# Tuning a nanobody against a Streptomyces helix-turn-helix regulator

The target is a helix-turn-helix transcriptional regulator from Streptomyces: MDGDDRRRRFGGYLAGLRQGTGLSQRQLAARLCTVSGTHSVTRNEVSRWERGERVPESWLPFLARALGVGPADMEQAAAYARGDQRSRPSSTRRRPGGSPDYREPATGRAL

The starting binder is this nanobody, numbered sequentially along its chain: QVQLQESGGGLVQPGGSLRLSCAASGTSLRGFKVGWYRQAPGKERELVASITSDGTTNYAESVEGRFTISRDNVKNTLYLQMNSLKPEDTAMYYCRDFFWDSWGQGTQVTVSS

In silico complex, binder last:
Amino acid sequence: MDGDDRRRRFGGYLAGLRQGTGLSQRQLAARLCTVSGTHSVTRNEVSRWERGERVPESWLPFLARALGVGPADMEQAAAYARGDQRSRPSSTRRRPGGSPDYREPATGRAL
Amino acid sequence: QVQLQESGGGLVQPGGSLRLSCAASGTSLRGFKVGWYRQAPGKERELVASITSDGTTNYAESVEGRFTISRDNVKNTLYLQMNSLKPEDTAMYYCRDFFWDSWGQGTQVTVSS
């Protein structure tokens, strides 16, 4: 799955959350302006995010608040859209895959 | 990522009904498209029904009018109400989250006299 597909999925997630709240794209943009204290978000920008044109990284905390979703859920979905966070939640601090052999220096790095 | 667990399968006579459940954990299903697939022995896995986050549904022709997909975002659960069951509905049923590409382990439905 390529990065464009993941961004489209994230855009669909944002649209799904918005639709579940009953907000239009214009209303979400207005709410984001209110909670951020800015006027920098328009309906067109929300539409671009929902089409997957980019992950709105700086807006994620405000989106979580405006859409009533847990910040951790929003961050997990955004991490997936950025790329390689499929296997475990970030709270797993132990070795990936459970095998202890990952630390052996098995390098063939000779020039 | 979301973990999915199906339940509600079993043995039922033709014409009977079952309700399948898919409990999600790890994250909310809110905002995601979800669906049910089935796989009969020797066949490819096929989409049975899907539902978007805003409630738009899609059904395979073979089940339309008999099956109803629904979701409960508060319980974080996906449902499939199966009515007027036929022997050809016999399969392993899987739920899927289309964002995470996550699948449950499946629940067996057997329709036999």

However plausible they look, the structures and binding effects described here are computed predictions, not measurements.

## The three binding loops and the target's helices

The first variant changes the binder's glycine 31, in the CDR1 loop, to glutamine, and predicted binding is far weaker. Gly31 lies lightly against a target helix at Gly12, Tyr13, Gly16 and Leu17. With glutamine there, the nanobody cannot be placed reliably on the target. Glycine has only a hydrogen for a side chain, so a likely explanation is that the loop passes too close to the helix to fit a glutamine.

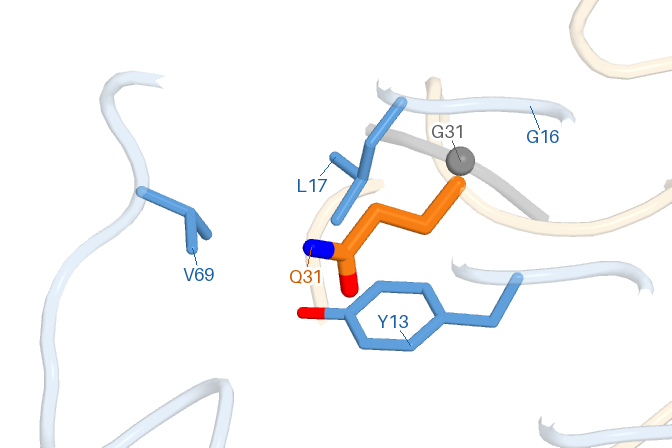
Glycine 31 to glutamine, laid onto the earlier pose near target Tyr13, Gly16 and Leu17, with the old residue gray, the new one orange and the target's residues blue. In every panel, a dashed line is a polar contact in that particular model; some don't hold up in repeat predictions, and the text doesn't count them.

Next, serine 53 to glycine in CDR2 comes with phenylalanine 99 to tyrosine in CDR3. This variant ranks higher and becomes the best design so far. The binder's Ser53 rested on target Gly16, which Gly53 only grazes. Tyr99 keeps the phenylalanine's seat among target Arg9, Phe10, Tyr13, Ala77 and Tyr80, along with its backbone hydrogen bond to Arg9, and its new hydroxyl bonds to the backbone of Ala77.

Elsewhere, the backbone of binder Ser28 loses a hydrogen bond to target Asp73. The hydroxyl is a tempting explanation for the net gain, but either mutation could be responsible.

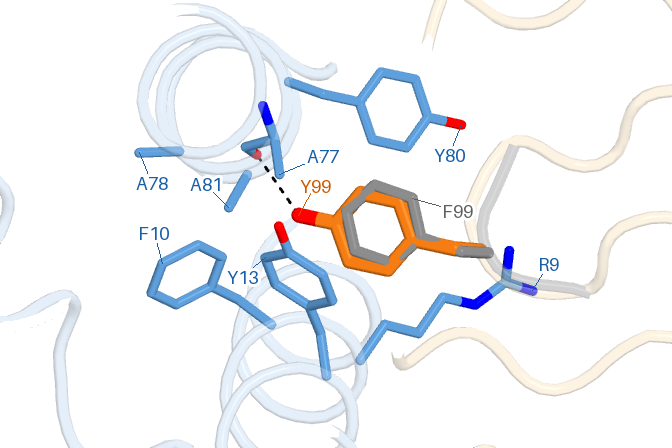
Phenylalanine 99 to tyrosine, among target Arg9, Phe10, Tyr13, Ala77 and Tyr80.

On that new background, serine 28 to leucine in CDR1 and aspartate 101 to glutamate in CDR3 make predicted binding much weaker. The binder's Ser28 brushed target Asp73, whereas Leu28 finds no lasting partner. Glu101 keeps the aspartate's salt bridge to target Arg9 and also leans against that residue.

However, the nanobody shifts, and its Thr27 and Tyr99 lose their respective contacts with target Asp73 and Tyr13. These losses may outweigh any relief from binder Arg96 moving away from the positive charge of target Arg9.

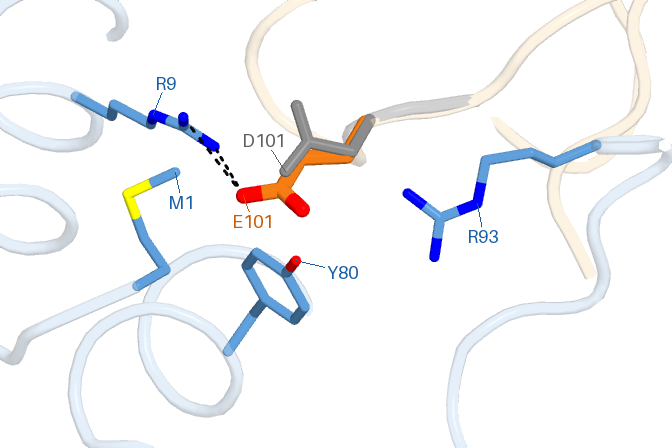
Aspartate 101 to glutamate near target Arg9 and Tyr80, with the old binder laid onto the new pose.

Changing tryptophan 100 to phenylalanine in CDR3 gives stronger predicted binding, and the mutation joins Gly53 and Tyr99 in the best design so far. The tryptophan lay across target Gln76, Ala77 and Tyr80. In an adjusted pose, the smaller ring keeps only the packing against Tyr80. Losing contacts does not itself explain a gain, though a more compact aromatic may let the rest of the loop settle better.

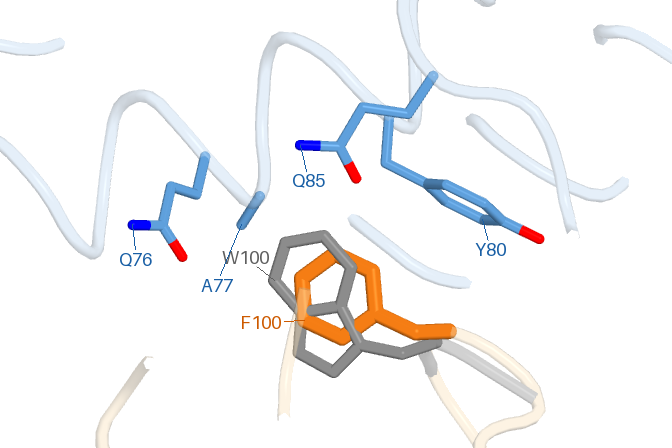
Tryptophan 100 to phenylalanine beside target Gln76, Ala77 and Tyr80, with the old binder laid onto the new pose.

## Around target Gln19 and Asp73

A variant combining glycine 31 to aspartate with aspartate 54 to leucine, in CDR2, ranks far lower. Before the change, binder Gly31 skimmed the helix around target Gly16, and binder Asp54 rested against target Gln19. Afterwards there is no trustworthy complex to inspect. A charged group in a tight space could be the trouble, as could a greasy leucine beside a polar glutamine, and this pair cannot separate the two.

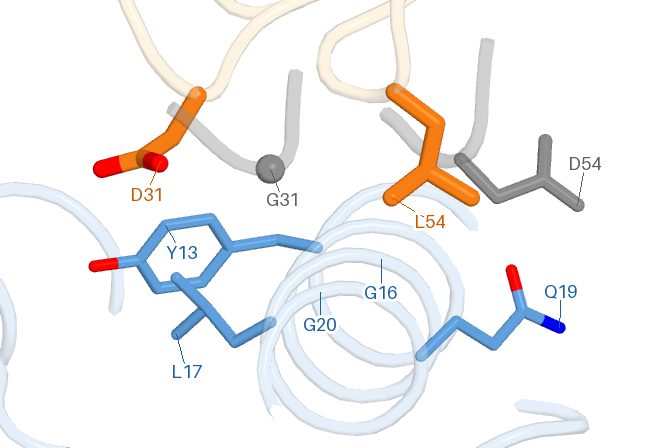
Glycine 31 to aspartate and aspartate 54 to leucine, with target Tyr13, Gly16, Leu17 and Gln19.

With threonine 27 to lysine in CDR1 and phenylalanine 98 to threonine in CDR3, predicted binding is far weaker. The binder's Thr27 hydrogen-bonded to target Asp73, while the longer lysine bonds to target Gln76 instead. Position 98 holds target Arg9 through its backbone, and threonine preserves that bond.

The pose moves, and binder Arg96 even gains a salt bridge to target Glu104. These contacts offer no clear reason for so large a drop, although the lost link to Asp73 or a change in CDR3's shape may contribute.

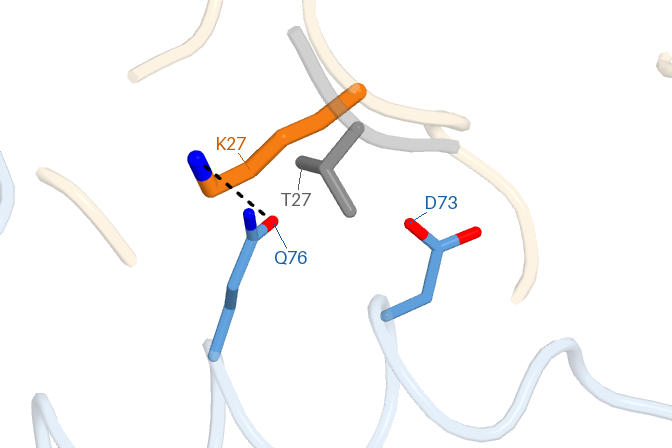
Threonine 27 to lysine, beside target Asp73 and Gln76.

## The aromatic rings facing target Tyr13 and Tyr80

Phenylalanine 32 to leucine in CDR1, together with phenylalanine 100 to tyrosine, leaves predicted binding about the same. The binder's Leu32 sits against target Tyr13 as the ring did. In a shifted pose, its Tyr100 contacts target Gln76, Ala77 and Tyr80 and hydrogen-bonds to the Ala77 backbone. Both mutations may be neutral, or a gain from one may cancel a loss from the other. Neither is carried forward from this variant.

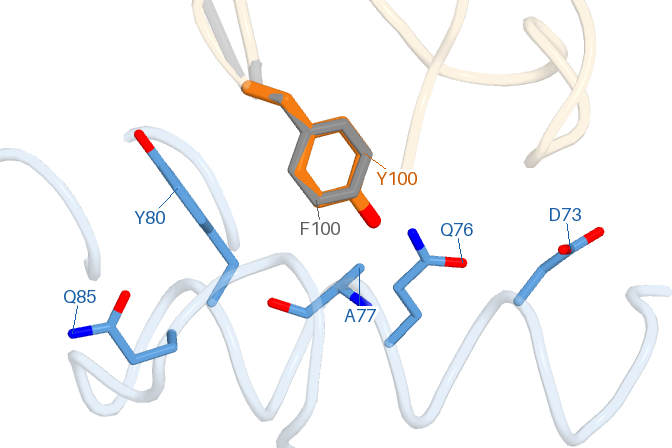
Phenylalanine 100 to tyrosine, with target Asp73, Gln76, Ala77 and Tyr80.

On its own, phenylalanine 98 to tyrosine ranks about level with the best design so far and is not kept. The nanobody moves, but its backbone hydrogen bond from position 98 to target Arg9 survives. Since that contact comes from the main chain, an extra hydroxyl at the tip of the ring probably has little to add.

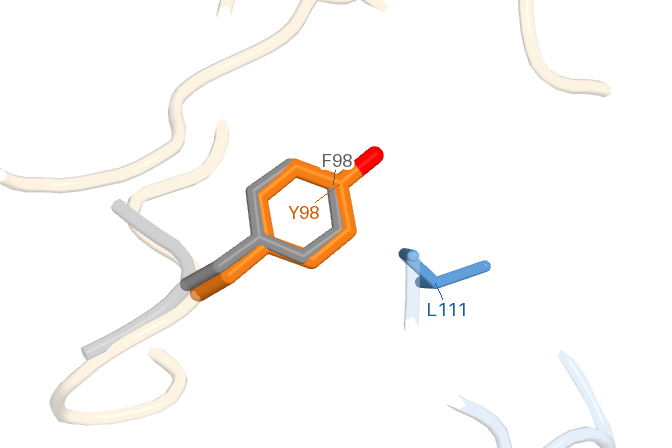
Phenylalanine 98 to tyrosine, shown with target Leu111.

Reverting tyrosine 99 to phenylalanine makes little difference to predicted binding, so Tyr99 stays. The pose changes and the hydrogen bond to the backbone of target Ala77 disappears, yet the ring still nestles among target Arg9, Phe10, Tyr13, Ala77 and Tyr80. This suggests the hydroxyl is dispensable here. It does not prove that binder Gly53 caused the earlier gain, because the binder's position 100 has changed since then.

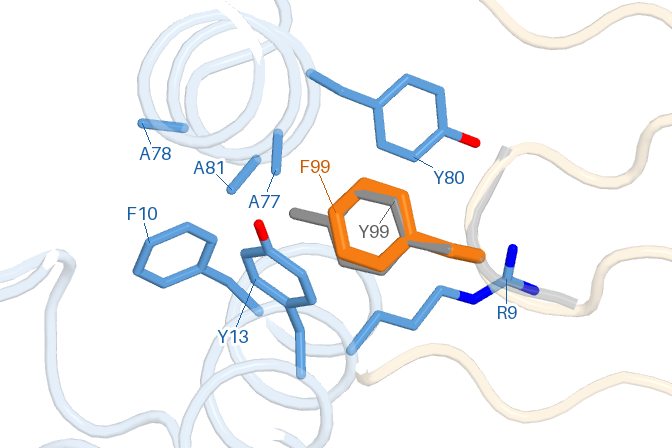
Tyrosine 99 to phenylalanine, surrounded by target Arg9, Phe10, Tyr13, Ala77 and Tyr80.

## Where CDR1 and CDR3 meet the target

Pairing arginine 30 to proline in CDR1 with tyrosine 99 to aspartate gives a variant that ranks much lower. The binder's Arg30 lay along target Leu17 and hydrogen-bonded to the backbone of target Leu67 and Gly68. Proline has neither the reach nor the hydrogen-bond donors for that job. At binder position 99, a short, charged side chain replaces a ring that was surrounded by largely nonpolar neighbours. No dependable binding arrangement emerges, and either loss might be enough.

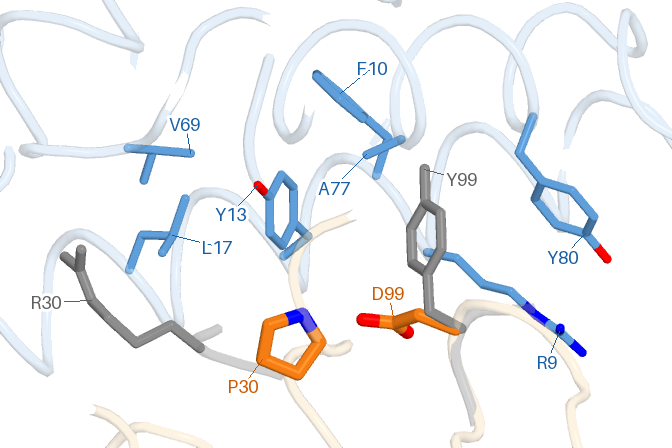
Tyrosine 99 to aspartate and arginine 30 to proline, laid onto the earlier pose with target Arg9, Tyr13, Leu17 and Tyr80.

When glycine 31 to tyrosine accompanies tyrosine 99 to tryptophan, predicted binding is far weaker. Both mutations add bulk, one where CDR1 skims target Gly16 and Leu17, the other where CDR3 fits among target Phe10, Tyr13 and Tyr80. The nanobody's position becomes uncertain, plausibly through crowding. Because a mutation at Gly31 alone has already had this effect, the result says little about tryptophan at 99.

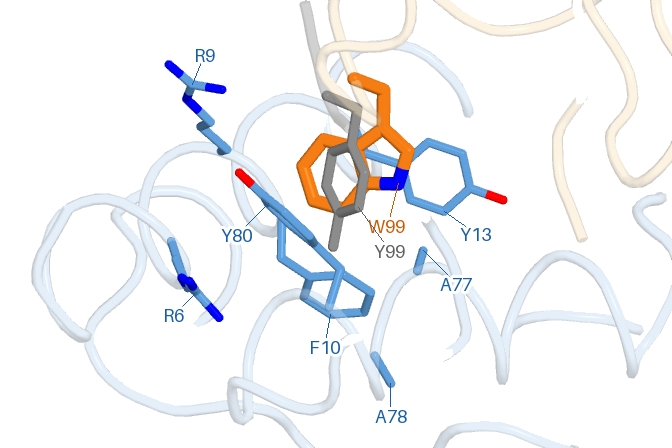
Tyrosine 99 to tryptophan, among target Arg9, Phe10, Tyr13 and Tyr80.

The next variant carries phenylalanine 32 to tryptophan and phenylalanine 100 to leucine, and it ranks far lower. The binder's Phe32 and Phe100 had rested on target Tyr13 and Tyr80 respectively, but the new complex is too uncertain to assign contacts. Tryptophan may be too large for the first site, or leucine may be a poor substitute for a flat ring at the second.

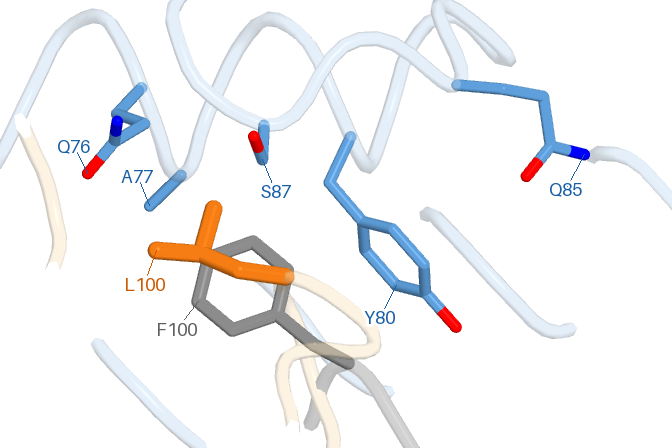
Phenylalanine 100 to leucine, near target Gln76, Ala77 and Tyr80.

Threonine 27 to lysine returns alongside glycine 31 to valine, with much weaker predicted binding. Binder Thr27 had bonded to target Asp73 and binder Gly31 had grazed the helix carrying target Tyr13, but this variant finds no convincing fit. Valine branches right beside the backbone, which would be awkward at such close range. The lysine also appeared in an earlier low-ranking pair, however, so valine cannot take all the blame.

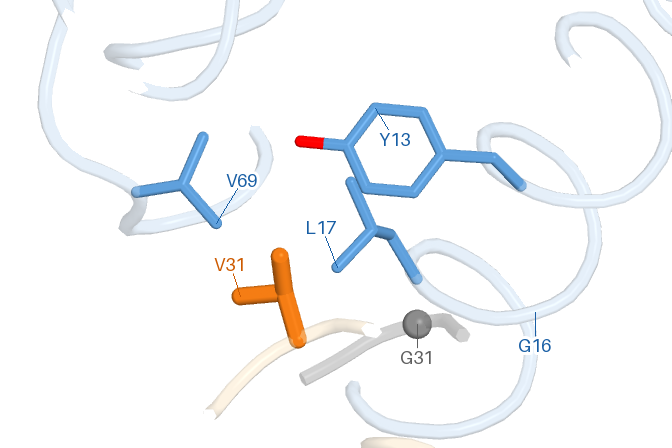
Glycine 31 to valine, with target Tyr13, Gly16, Leu17 and Val69.

Within CDR3, arginine 96 to isoleucine plus phenylalanine 100 to leucine ranks far lower. The binder's Arg96 sat near target Arg9, so removing its positive charge might be expected to ease repulsion. Even so, no reliable complex is predicted. Both variants containing Leu100 fare badly, which hints that a ring against target Tyr80 matters, but neither isolates that mutation. Arg96 might also help shape its own loop.

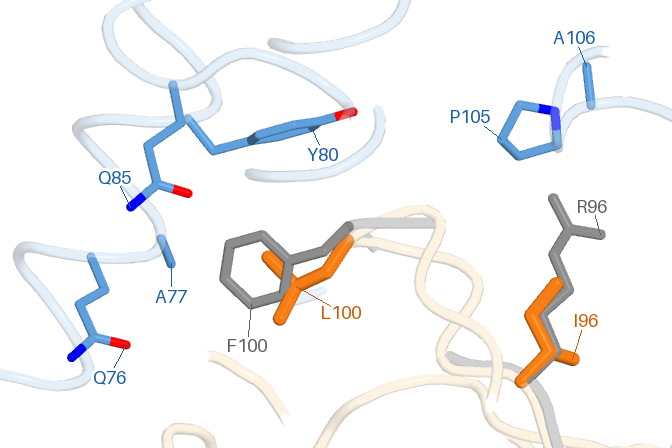
Phenylalanine 100 to leucine and arginine 96 to isoleucine, laid onto the earlier pose with target Gln76, Ala77, Tyr80 and Pro105.

## Along the target helix from Arg9 to Gln19

As a single mutation, glycine 31 to arginine makes predicted binding far weaker. The glycine's glancing contacts with target Gly12, Tyr13, Gly16 and Leu17 give way to an ill-defined complex. Arginine is flexible, but it still needs room near the backbone, and none of those target residues offers an opposite charge.

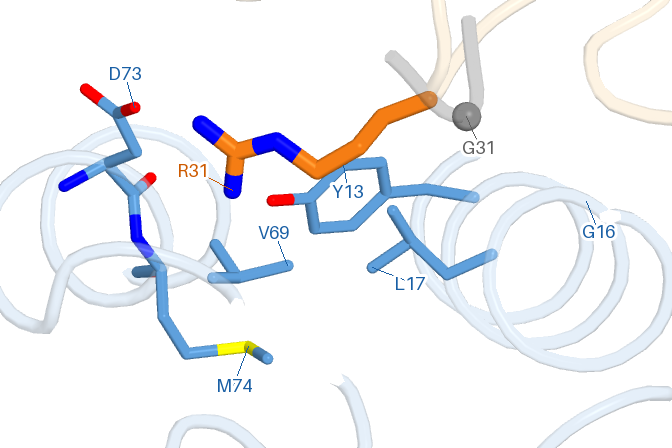
Glycine 31 to arginine, laid onto the earlier pose near target Tyr13, Gly16, Leu17 and Asp73.

Combining aspartate 54 to serine with tyrosine 99 to glutamine sends the design much lower in the ranking. Serine shortens the binder side chain that met target Gln19. Glutamine can form hydrogen bonds, but it lacks the broad face that tyrosine presented to target Phe10, Tyr13 and Tyr80. With no credible placement for the variant, the missing ring is a reasonable suspect, though the serine may contribute.

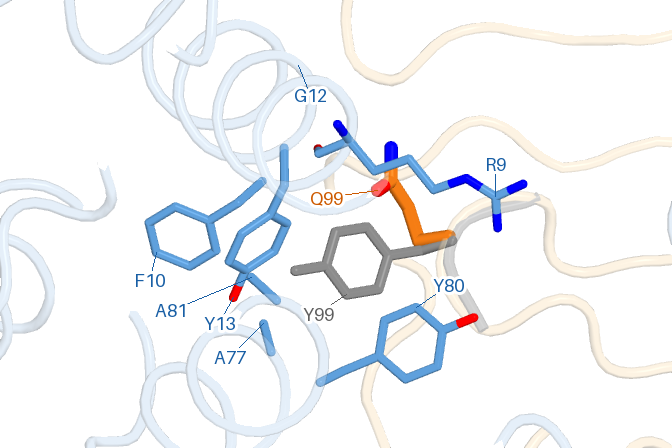
Tyrosine 99 to glutamine, laid onto the earlier pose among target Arg9, Phe10, Tyr13 and Tyr80.

Glycine 31 to aspartate now appears by itself, and it ranks far lower. Where glycine lay close to target Gly16 and Leu17, aspartate leaves the nanobody without a well-defined position. This mutation is therefore enough to account for the drop seen when it was paired with binder Leu54. Neutral, positive and negative replacements have each fared badly alone, which points to limited space, or a backbone shape that favors glycine, more than to charge.

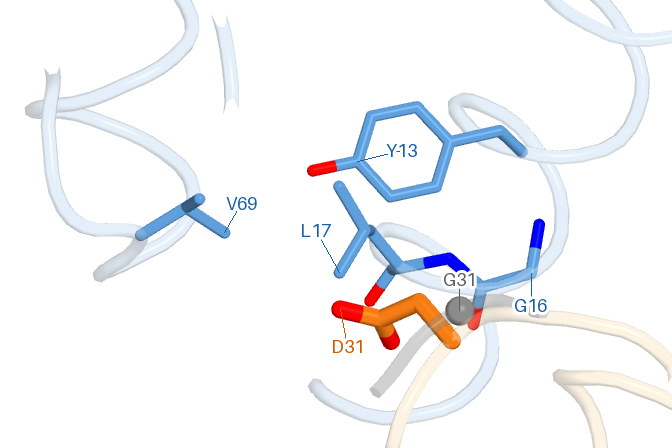
Glycine 31 to aspartate, laid onto the earlier pose beside target Tyr13, Gly16, Leu17 and Val69.

## Along the target helix from Asp73 to Tyr80

With threonine 27 to glutamine and phenylalanine 100 to tyrosine, predicted binding is stronger, and both mutations enter the best design so far. The binder's Thr27 had a hydrogen bond to target Asp73, and the longer Gln27 now lies against that residue and bonds to its backbone. Binder Tyr100 keeps a ring on target Tyr80 while adding a hydrogen bond to the backbone of target Ala77.

As the nanobody resettles, the backbones of its Gln1 and Ser28 regain hydrogen bonds to target Gln76 and Asp73 respectively. This network along one helix plausibly explains the gain. Tyr100 brought no net improvement when paired with Leu32, and Gln27 is untested alone, so the credit stays with the pair.

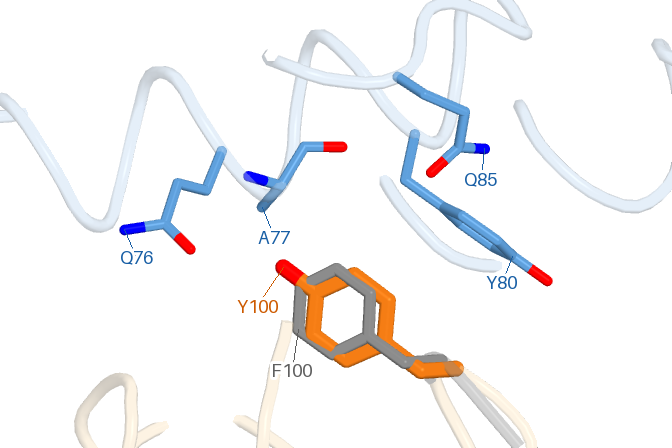
Phenylalanine 100 to tyrosine, next to target Gln76, Ala77, Tyr80 and Gln85.

From that design, tyrosine 99 to valine ranks far lower. The binder's Val99 only brushes target Arg9, Tyr13 and Tyr80, and the tyrosine's hydrogen bonds to target Arg9 and Ala77 are gone. In the altered pose, binder Tyr100 gains packing against target Ala77 and a backbone hydrogen bond to target Tyr80, apparently too little to compensate. Phenylalanine was tolerated at 99 earlier, so the site seems to need the size and shape of a ring as well as nonpolar character.

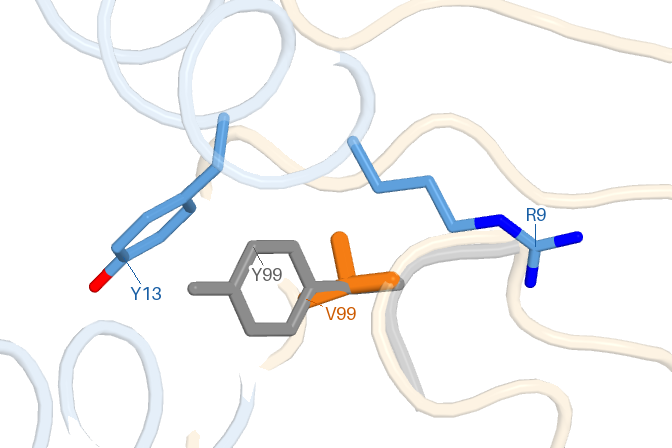
Tyrosine 99 to valine near target Arg9 and Tyr13, with the old binder laid onto the new pose.

## The interface as a whole

The best design overall differs from the start by threonine 27 to glutamine, serine 53 to glycine, phenylalanine 99 to tyrosine and tryptophan 100 to tyrosine, the last by way of phenylalanine. It ranks far higher than the starting nanobody, and its interface is predicted with confidence.

Its sequence is: QVQLQESGGGLVQPGGSLRLSCAASGQSLRGFKVGWYRQAPGKERELVASITGDGTTNYAESVEGRFTISRDNVKNTLYLQMNSLKPEDTAMYYCRDFYYDSWGQGTQVTVSS

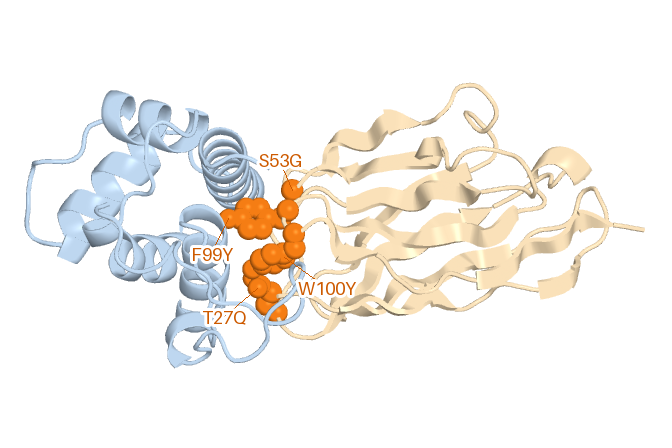
The whole final complex, with the target pale blue, the binder pale orange and the side chains that differ from the start shown as orange spheres.

The predictions favor a binder built around neighbouring aromatic rings in CDR3. Position 99 suits tyrosine or phenylalanine, filling the space among target Arg9, Phe10, Tyr13, Ala77 and Tyr80. Position 100 suits a compact ring against target Tyr80: phenylalanine ranks above tryptophan, and tyrosine does better still when paired with a glutamine at binder position 27 that reaches target Asp73.

In CDR1, the clearest preference is for glycine at 31, where the loop skims the target helix. The favored design also keeps binder Arg30 bonded to the target backbone at Leu67 and Gly68, a hydrophobic residue at 32 against target Tyr13, and binder Asp101 paired with target Arg9. Those positions were only mutated in pairs, so their requirements are less certain. Binder position 98 contacts the target through its backbone and accepts either phenylalanine or tyrosine.

Above all, the predictions argue against adding a side chain at binder position 31 or shrinking the ring at 99 to valine. With less certainty, they also disfavor aspartate or glutamine at 99, leucine at 100 and lysine at 27.